# Reading a minibinder interface, one edit at a time

The surface our binder covers is an exposed beta strand and the helical face beside it, on the 26 kDa periplasmic immunogenic protein from Propionispira. The sequence shown may be a single domain of that protein.

Target: MKKITFLMFICTLLWLPLSTVQAESVENTAIHTISVQGNSSLTATPDQADISIGITTTAATANIAAQENAVIANDIQTNLAALGIAKDKIHTKNYTFYPTYNNNTTTDHANEITGYAADNTVSVTLDDIAMLSDVIDSSIKSGANKVNSINFTMKNPKDMQQKALQAAIKDAREKADSIAKALGKHVTNVVSVSENNSYIESRNFASFSLRKSDGLSTPIEPDEIHINSTVQVQFIMD

Starting minibinder, 73 residues: MKLSEKEFDELKEKLLAAFEELTKDSKEPITFSAKRENGGPRLNLESDSSDPDFLNKIQQKLVEIAEEFEAKL

Every structure here, and the direction of every change in binding, is a computational prediction that no measurement has confirmed.

The binder's second strand lies alongside the target's strand, with binder L43, L45 and S47 making backbone hydrogen bonds to target F97, Y95 and K93. The binder's second helix covers target Y95 and F97 and reaches target A62 and N63. Each trial edits the baseline, meaning the best binder so far, and is compared with it.

## The second helix and the loop before it

Trial 1 combines E46Q and E67R. On the binder's strand, E46 only grazes target K93 and N94. On the helix, E67 rests against target A62 and N63 and hydrogen-bonds to their backbone. Would you classify this variant as affinity-enhancing, affinity-reducing or neutral?

Result: Affinity-reducing, by prediction. Q46 stays peripheral, R67 keeps only a faint contact with target N63, and binder D48 loses its hydrogen bond to target H91. Arginine cannot accept hydrogen bonds as glutamate does, a plausible cause, though the edits are not tested separately.

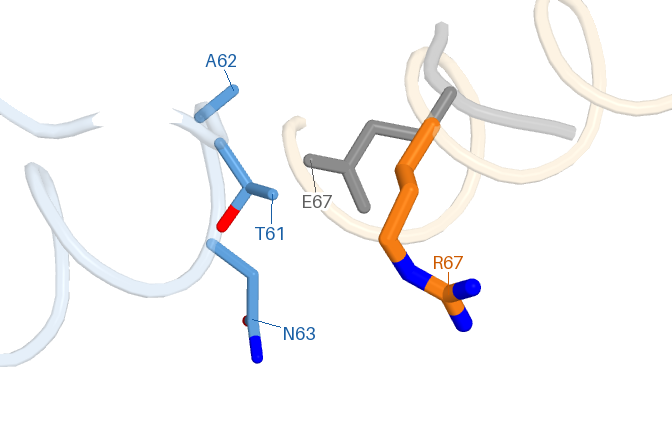
E67R near target T61, A62 and N63, with the old side chain gray, the new one orange and target residues blue. Each close-up shows one of several predicted models, with close polar atoms joined by dashes; a bond that most other predictions lack is treated as absent in the text.

Trial 2 makes S50V in the binder's loop, where the serine brushes target Q77, K87, I90 and H91. Does this leave affinity intact?

Result: No, predicted affinity drops. The valine finds no lasting contact, binder D48 loses its bond to target H91, and binder S49 loses its backbone pairing with target T92. A branched side chain may shift this version of the loop at its neighbours' expense.

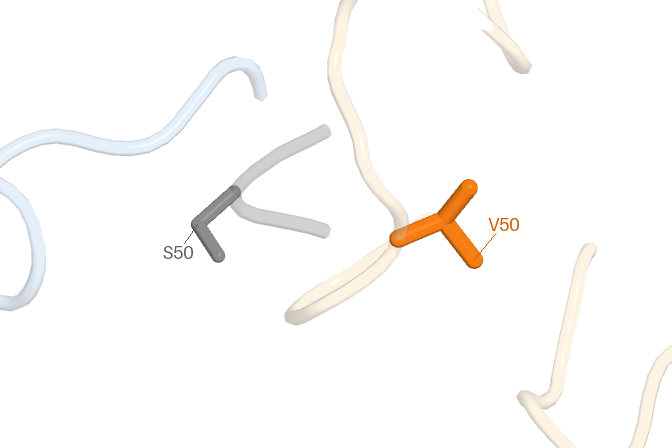
S50V, with the old binder laid onto the new pose and no target residue near enough to draw.

## The paired strands

Trial 3 makes P41A, early in the binder's second strand. The proline has only glancing contact with target F97, Y98 and P99. Is this an upgrade?

Result: Yes, a predicted upgrade, and P41A joins the baseline. Alanine meets the same residues just as lightly, while binder N56 gains a hydrogen bond to target Y95. The local contacts do not explain the gain. Proline restricts the backbone and lacks an amide hydrogen, so removing it may let the strand settle better.

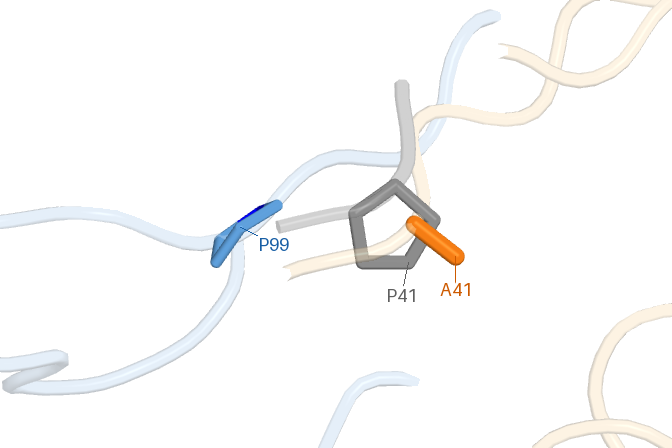
P41A beside target P99.

Trial 4 combines N44Q and L45Y. Binder N44 hydrogen-bonds to target T96, while L45 pairs with the backbone of target Y95 and leans against that residue. Honestly, is this bad news for binding?

Result: Yes, predicted binding suffers badly. Q44 gives up the bond and lies against target N94. Y45 keeps the leucine's contacts, and binder Q59 gains a bond to target Y95, but binder N56 loses its bonds to target N74 and Y95, as does binder M1 to target Y116. The longer amide may be misplaced, or the tyrosine may crowd its neighbours.

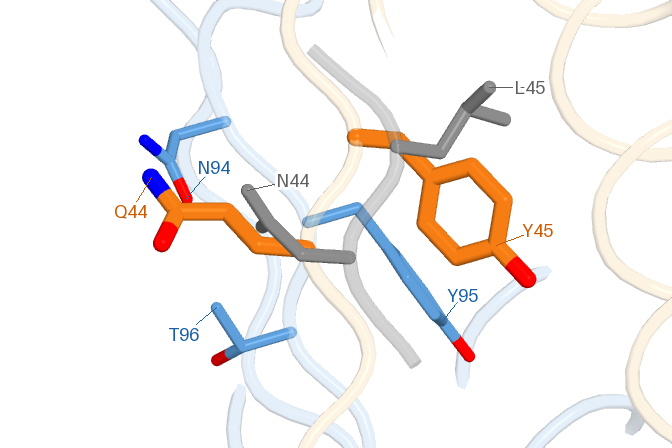
N44Q and L45Y opposite target N94, Y95 and T96.

Trial 5 combines L43F and D48E. Binder L43 meets target F97 through both backbone pairing and packing. D48 hydrogen-bonds to target H91 and forms a salt bridge with target K93. Enhancing, reducing or neutral?

Result: Strongly affinity-reducing in the model. Both new residues keep their partners, with E48 bonding to target H91 through backbone. Elsewhere, binder G40 gains a bond to target Y101, but binder Q59 leaves target F97, and the bonds from binder M1 to target Y116 and binder N56 to target Y95 disappear. Crowding around target F97 is possible, though neither edit can be blamed alone.

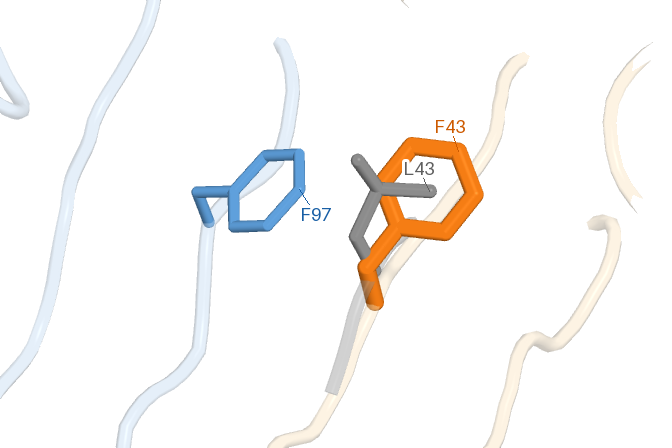
L43F against target F97.

Trial 6 makes S47E. This serine sits at the end of the binder's strand, paired by its backbone with target K93. Does affinity survive intact?

Result: No, predicted affinity drops sharply. The binder can no longer be placed reliably on the target, so there are no new contacts to interpret. Although a lysine is nearby, the position may lack room for a long, charged side chain.

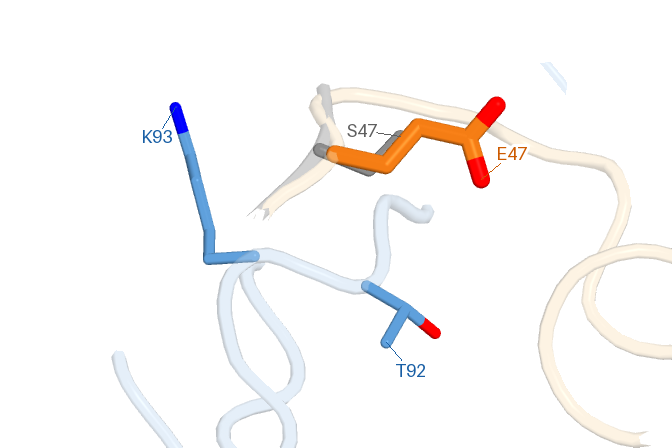
S47E with target T92 and K93.

## The loop after the strand

Trial 7 makes S49E. The binder's serine shares a backbone hydrogen bond with target T92, extending the pairing into the loop. Do we have an upgrade?

Result: No, a large predicted downgrade. E49 loses that pairing and merely skims target H91. Binder D48 loses its bond to target H91 and its salt bridge to target K93, and binder M1 lets go of target Y116. The glutamate seems to disturb the way the whole loop sits.

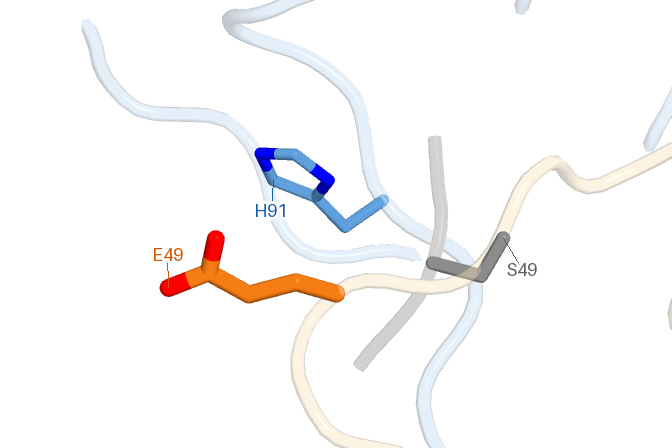
S49E near target H91.

## Around the target's aromatic patch

Trial 8 combines M1Y and V63M. Binder M1 has a backbone hydrogen bond to target Y116, and V63, on the helix, nestles among target A62, N63, A66 and F97. Is this bad news for binding?

Result: Yes, binding is predicted to suffer. Y1 keeps the backbone bond. M63 holds on to target A62 and F97 but not N63 or A66, and binder E67 loses its bond to the backbone of target A62. This suggests that methionine fits less snugly than compact valine, although M1Y may contribute.

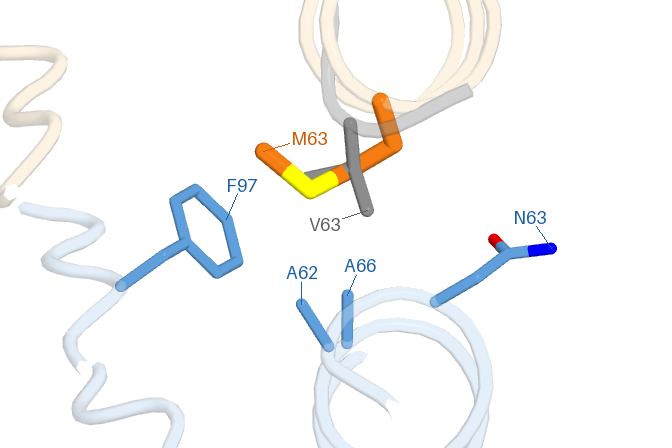
V63M among target A62, N63, A66 and F97.

Trial 9 makes Q59F. From the binder's helix, the glutamine lies across target Y95 and F97. How would you classify this variant: enhancing, reducing or neutral?

Result: Affinity-reducing, as computed. Phenylalanine keeps both aromatic partners and adds target A66 and T96, and binder D53 and N56 gain contacts too. However, binder V63 parts from target N63, and binder M1 from target Y116. A rigid ring may nudge the helix out of place, so touching more of the target need not mean fitting it better.

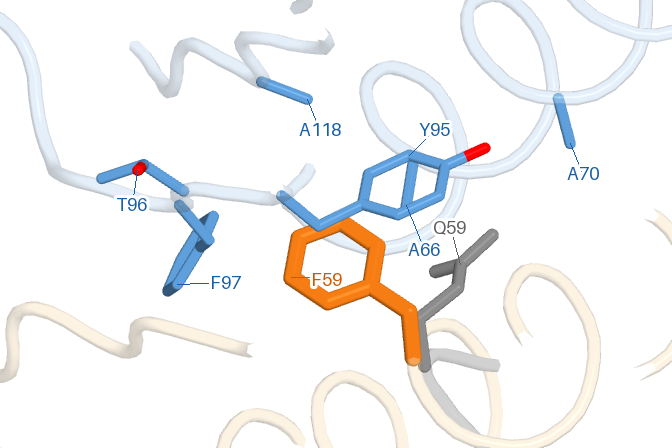
Q59F with target A66, A70, Y95, T96, F97 and A118.

Trial 10 makes L43A. The leucine, on the binder's strand, presses against target F97 and pairs with its backbone. Does the edit leave affinity intact?

Result: No, predicted affinity falls steeply. Alanine keeps both kinds of contact, but binder Q59 comes away from target F97. New contacts from binder K2 to target N111 and binder G40 to target Y101 do not compensate. Leucine probably fills this space in a way that neither small alanine nor, perhaps, the phenylalanine of trial 5 can match.

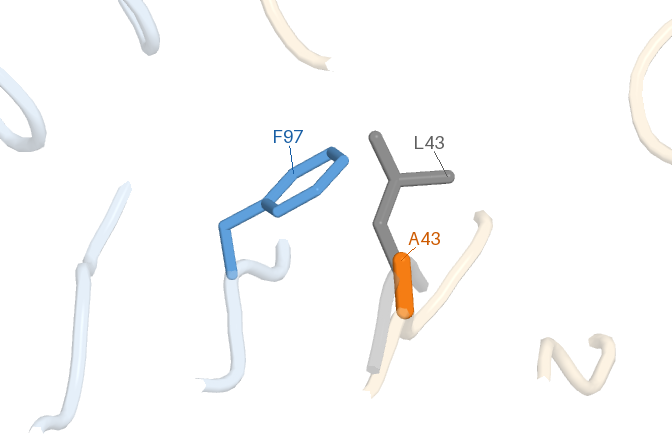
L43A beside target F97.

Trial 11 makes Q59M, again replacing the binder glutamine that covers target Y95 and F97. Is this one an upgrade?

Result: Yes, a modelled upgrade, and Q59M enters the baseline. Methionine covers the same rings. Binder N56 trades its bonds to target N74 and Y95 for one to target N120, and binder P52 reaches target T92. A flexible, nonpolar chain plausibly suits this aromatic surface better than a polar amide or a stiff ring.

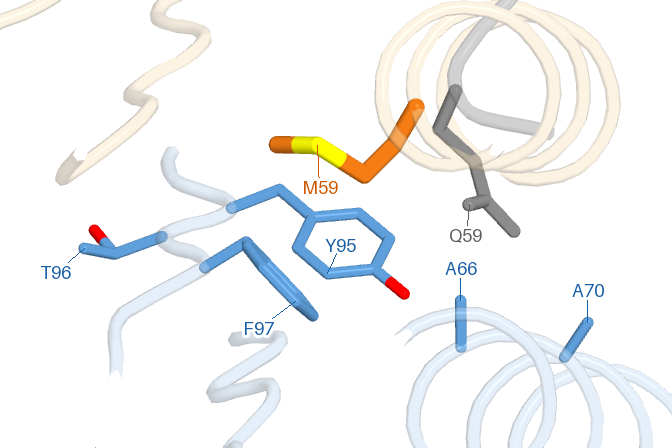
Q59M with target A66, A70, Y95, T96 and F97.

Trial 12 combines D48K and L55M. In this baseline, binder D48 in the loop only just reaches target K93, while L55 on the helix rests on target T92. Frankly, is this bad news?

Result: No, good news: predicted binding rises, and both edits are carried forward. K48 has no stable target contact, M55 stays on target T92, and binder P52 leaves that residue. These contacts do not explain the gain, and we cannot divide the credit.

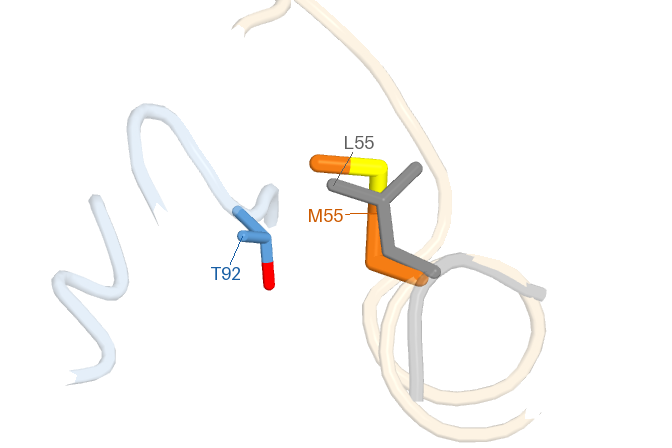
L55M against target T92.

Trial 13 makes V63T, where the binder's valine is surrounded by target A62, N63, A66 and F97. Is the variant affinity-enhancing, affinity-reducing or neutral?

Result: Affinity-reducing, by a large predicted margin. Threonine loses contact with target N63. Binder E67 no longer rests against target N63 or bonds to the backbone of target A62, though binder S49 gains a backbone bond to target H91. Threonine is shaped much like valine, so the likely cost is a hydroxyl where a methyl group was sheltered.

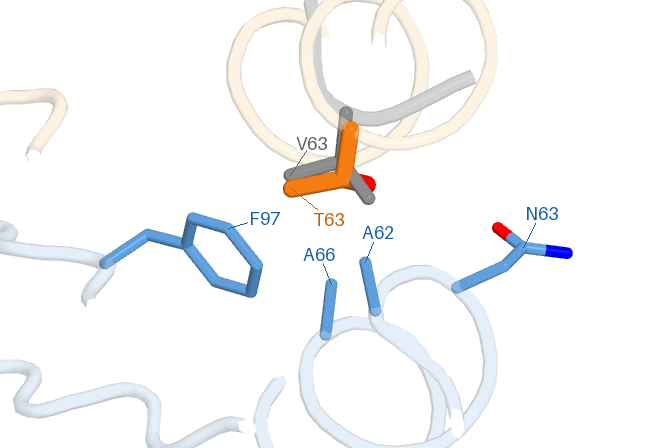
V63T among target A62, N63, A66 and F97.

Trial 14 combines L45M and M59E. Binder L45 pairs with the backbone of target Y95, and M59 sits over target Y95 and F97. Is affinity preserved?

Result: No, computed affinity drops a long way. The binder adopts a different pose, in which neither new residue keeps a steady hold on the target. A charge on the aromatic patch would be costly to bury, but L45M may share the responsibility.

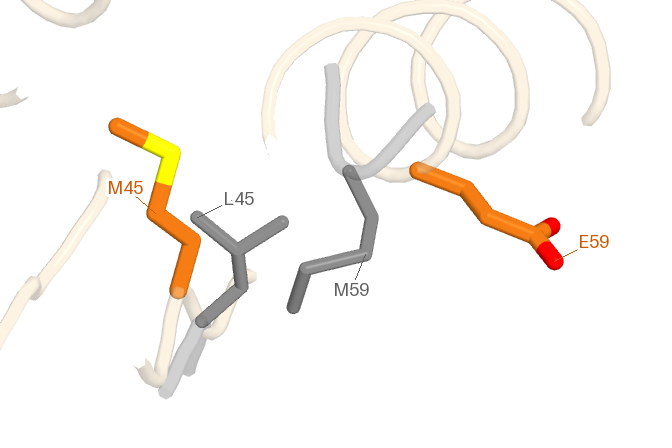
L45M and M59E, with the old binder laid onto the new pose and no target residue near enough to draw.

## The turn from strand to helix

Trial 15 makes S49G. In the current baseline, this serine in the binder's loop lies against target H91. Is glycine an upgrade?

Result: No, more of a sidegrade by prediction, and the baseline stays. Glycine makes only light contact with target H91, T92 and K93. The serine side chain appears dispensable, which suggests that the trouble with S49E comes from added bulk or charge.

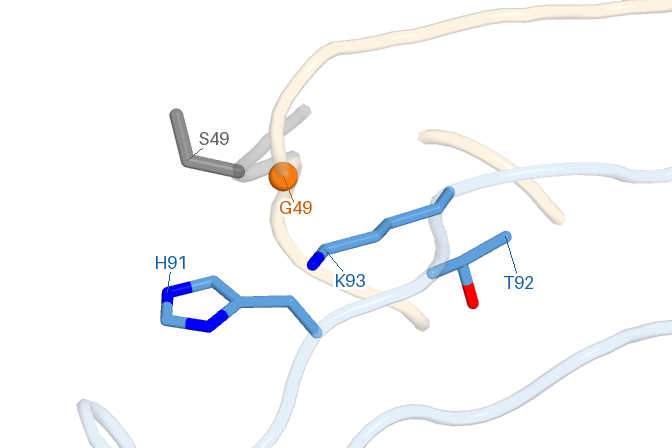
S49G near target H91, T92 and K93.

Trial 16 makes S50V on the current baseline, where binder S50 pairs by its backbone with target T92. Is it bad news for binding?

Result: No, the prediction is neutral news, and the edit is not kept. Valine preserves the pairing, and binder S47 gains a bond to the backbone of target T92. The same edit is unfavorable in trial 2, so its effect probably depends on how the loop is already seated.

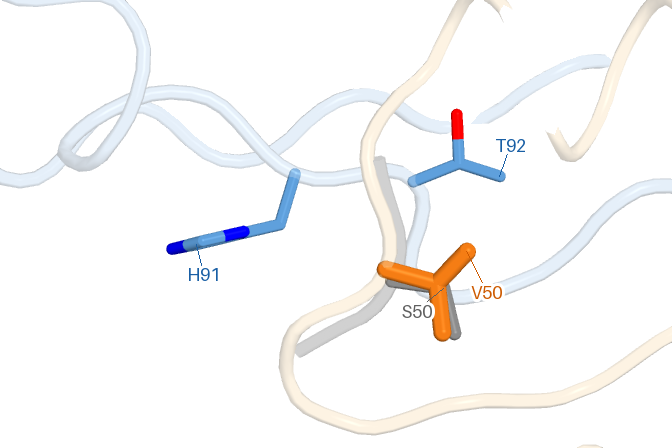
S50V beside target H91 and T92.

Trial 17 makes D53P near the start of the binder's second helix. The aspartate hydrogen-bonds to target Q77 and forms a salt bridge with target K87. Enhancing, reducing or neutral?

Result: Neutral in the model, so the baseline is unchanged. Proline gives up both polar links and rests on target Q77 in place of binder P52. Binder D51 gains a bond to target Q77, and binder S49 to target H91. These may offset the loss, and the first turn of a helix often tolerates proline.

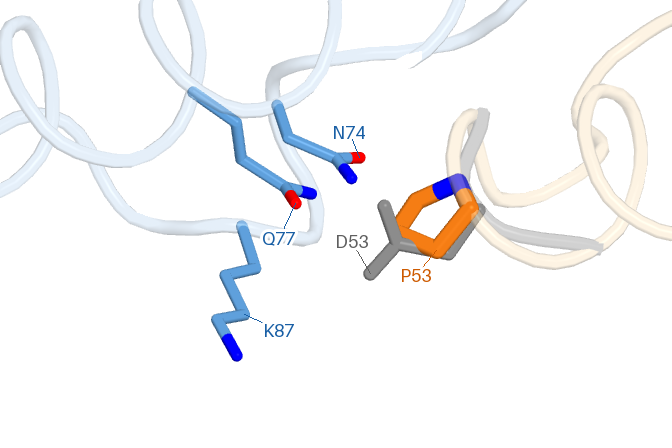
D53P with target N74, Q77 and K87.

Trial 18 combines S47T and S49G. Binder S47 pairs with the backbone of target K93, and S49 leans on target H91. Is the pair an upgrade?

Result: No, a predicted sidegrade, and neither edit is kept. T47 retains the pairing and adds packing against target K93, while G49 again only skims target H91, T92 and K93. Since S49G alone is neutral, position 47 seems to accept a small, uncharged substitute.

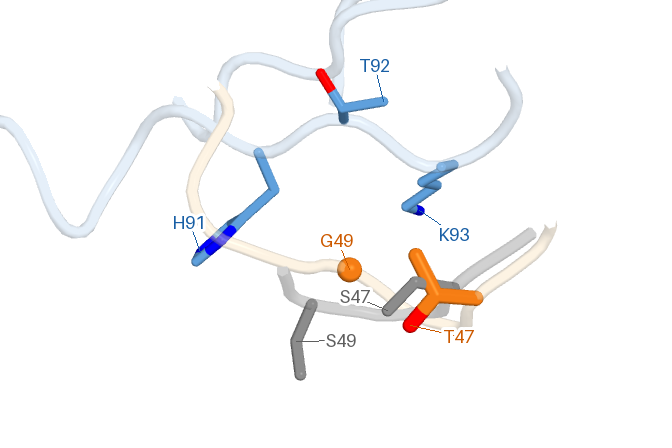
S47T and S49G along target H91, T92 and K93.

## The interface as a whole

The best design is the one from trial 12. It carries P41A, D48K, L55M and Q59M and is predicted to bind far better than the starting design.

Final sequence: MKLSEKEFDELKEKLLAAFEELTKDSKEPITFSAKRENGGARLNLESKSSDPDFMNKIMQKLVEIAEEFEAKL

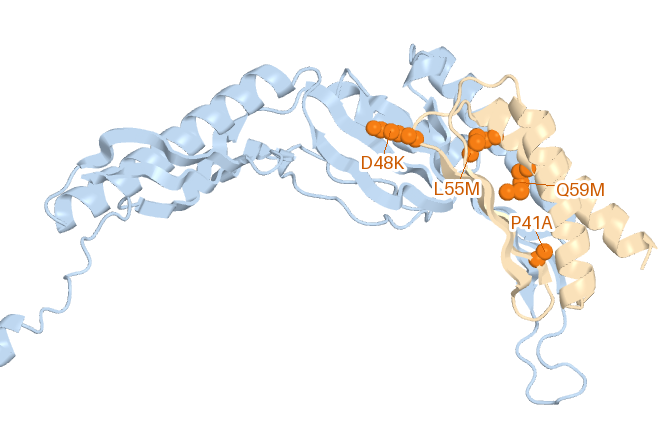
The final complex, with the target pale blue, the binder pale orange and the side chains that differ from the start as orange spheres.

So what does this target want? The predictions favor a binder strand whose positions 43, 45 and 47 pair with target F97, Y95 and K93. They favor alanine over proline at 41, leucine at 43 and a small, uncharged residue at 47. Binder N44 and L45 are worth keeping, though they are changed only in paired edits.

On the binder's helix, the predictions favor flexible, nonpolar methionine at 59 over target Y95 and F97, compact valine at 63 and, less certainly, glutamate at 67 to bond with target A62 and N63. Binder K48 and M55 are supported only as a pair. The turn is more forgiving, accepting glycine at 49, proline at 53 and, depending on context, valine at 50.

The predictions argue against glutamate at binder positions 47 and 49, alanine at 43, a hydroxyl at 63 and a rigid ring at 59. Paired edits also caution against aromatic residues at 43 or 45, a longer side chain at 63 and a negative charge at 59.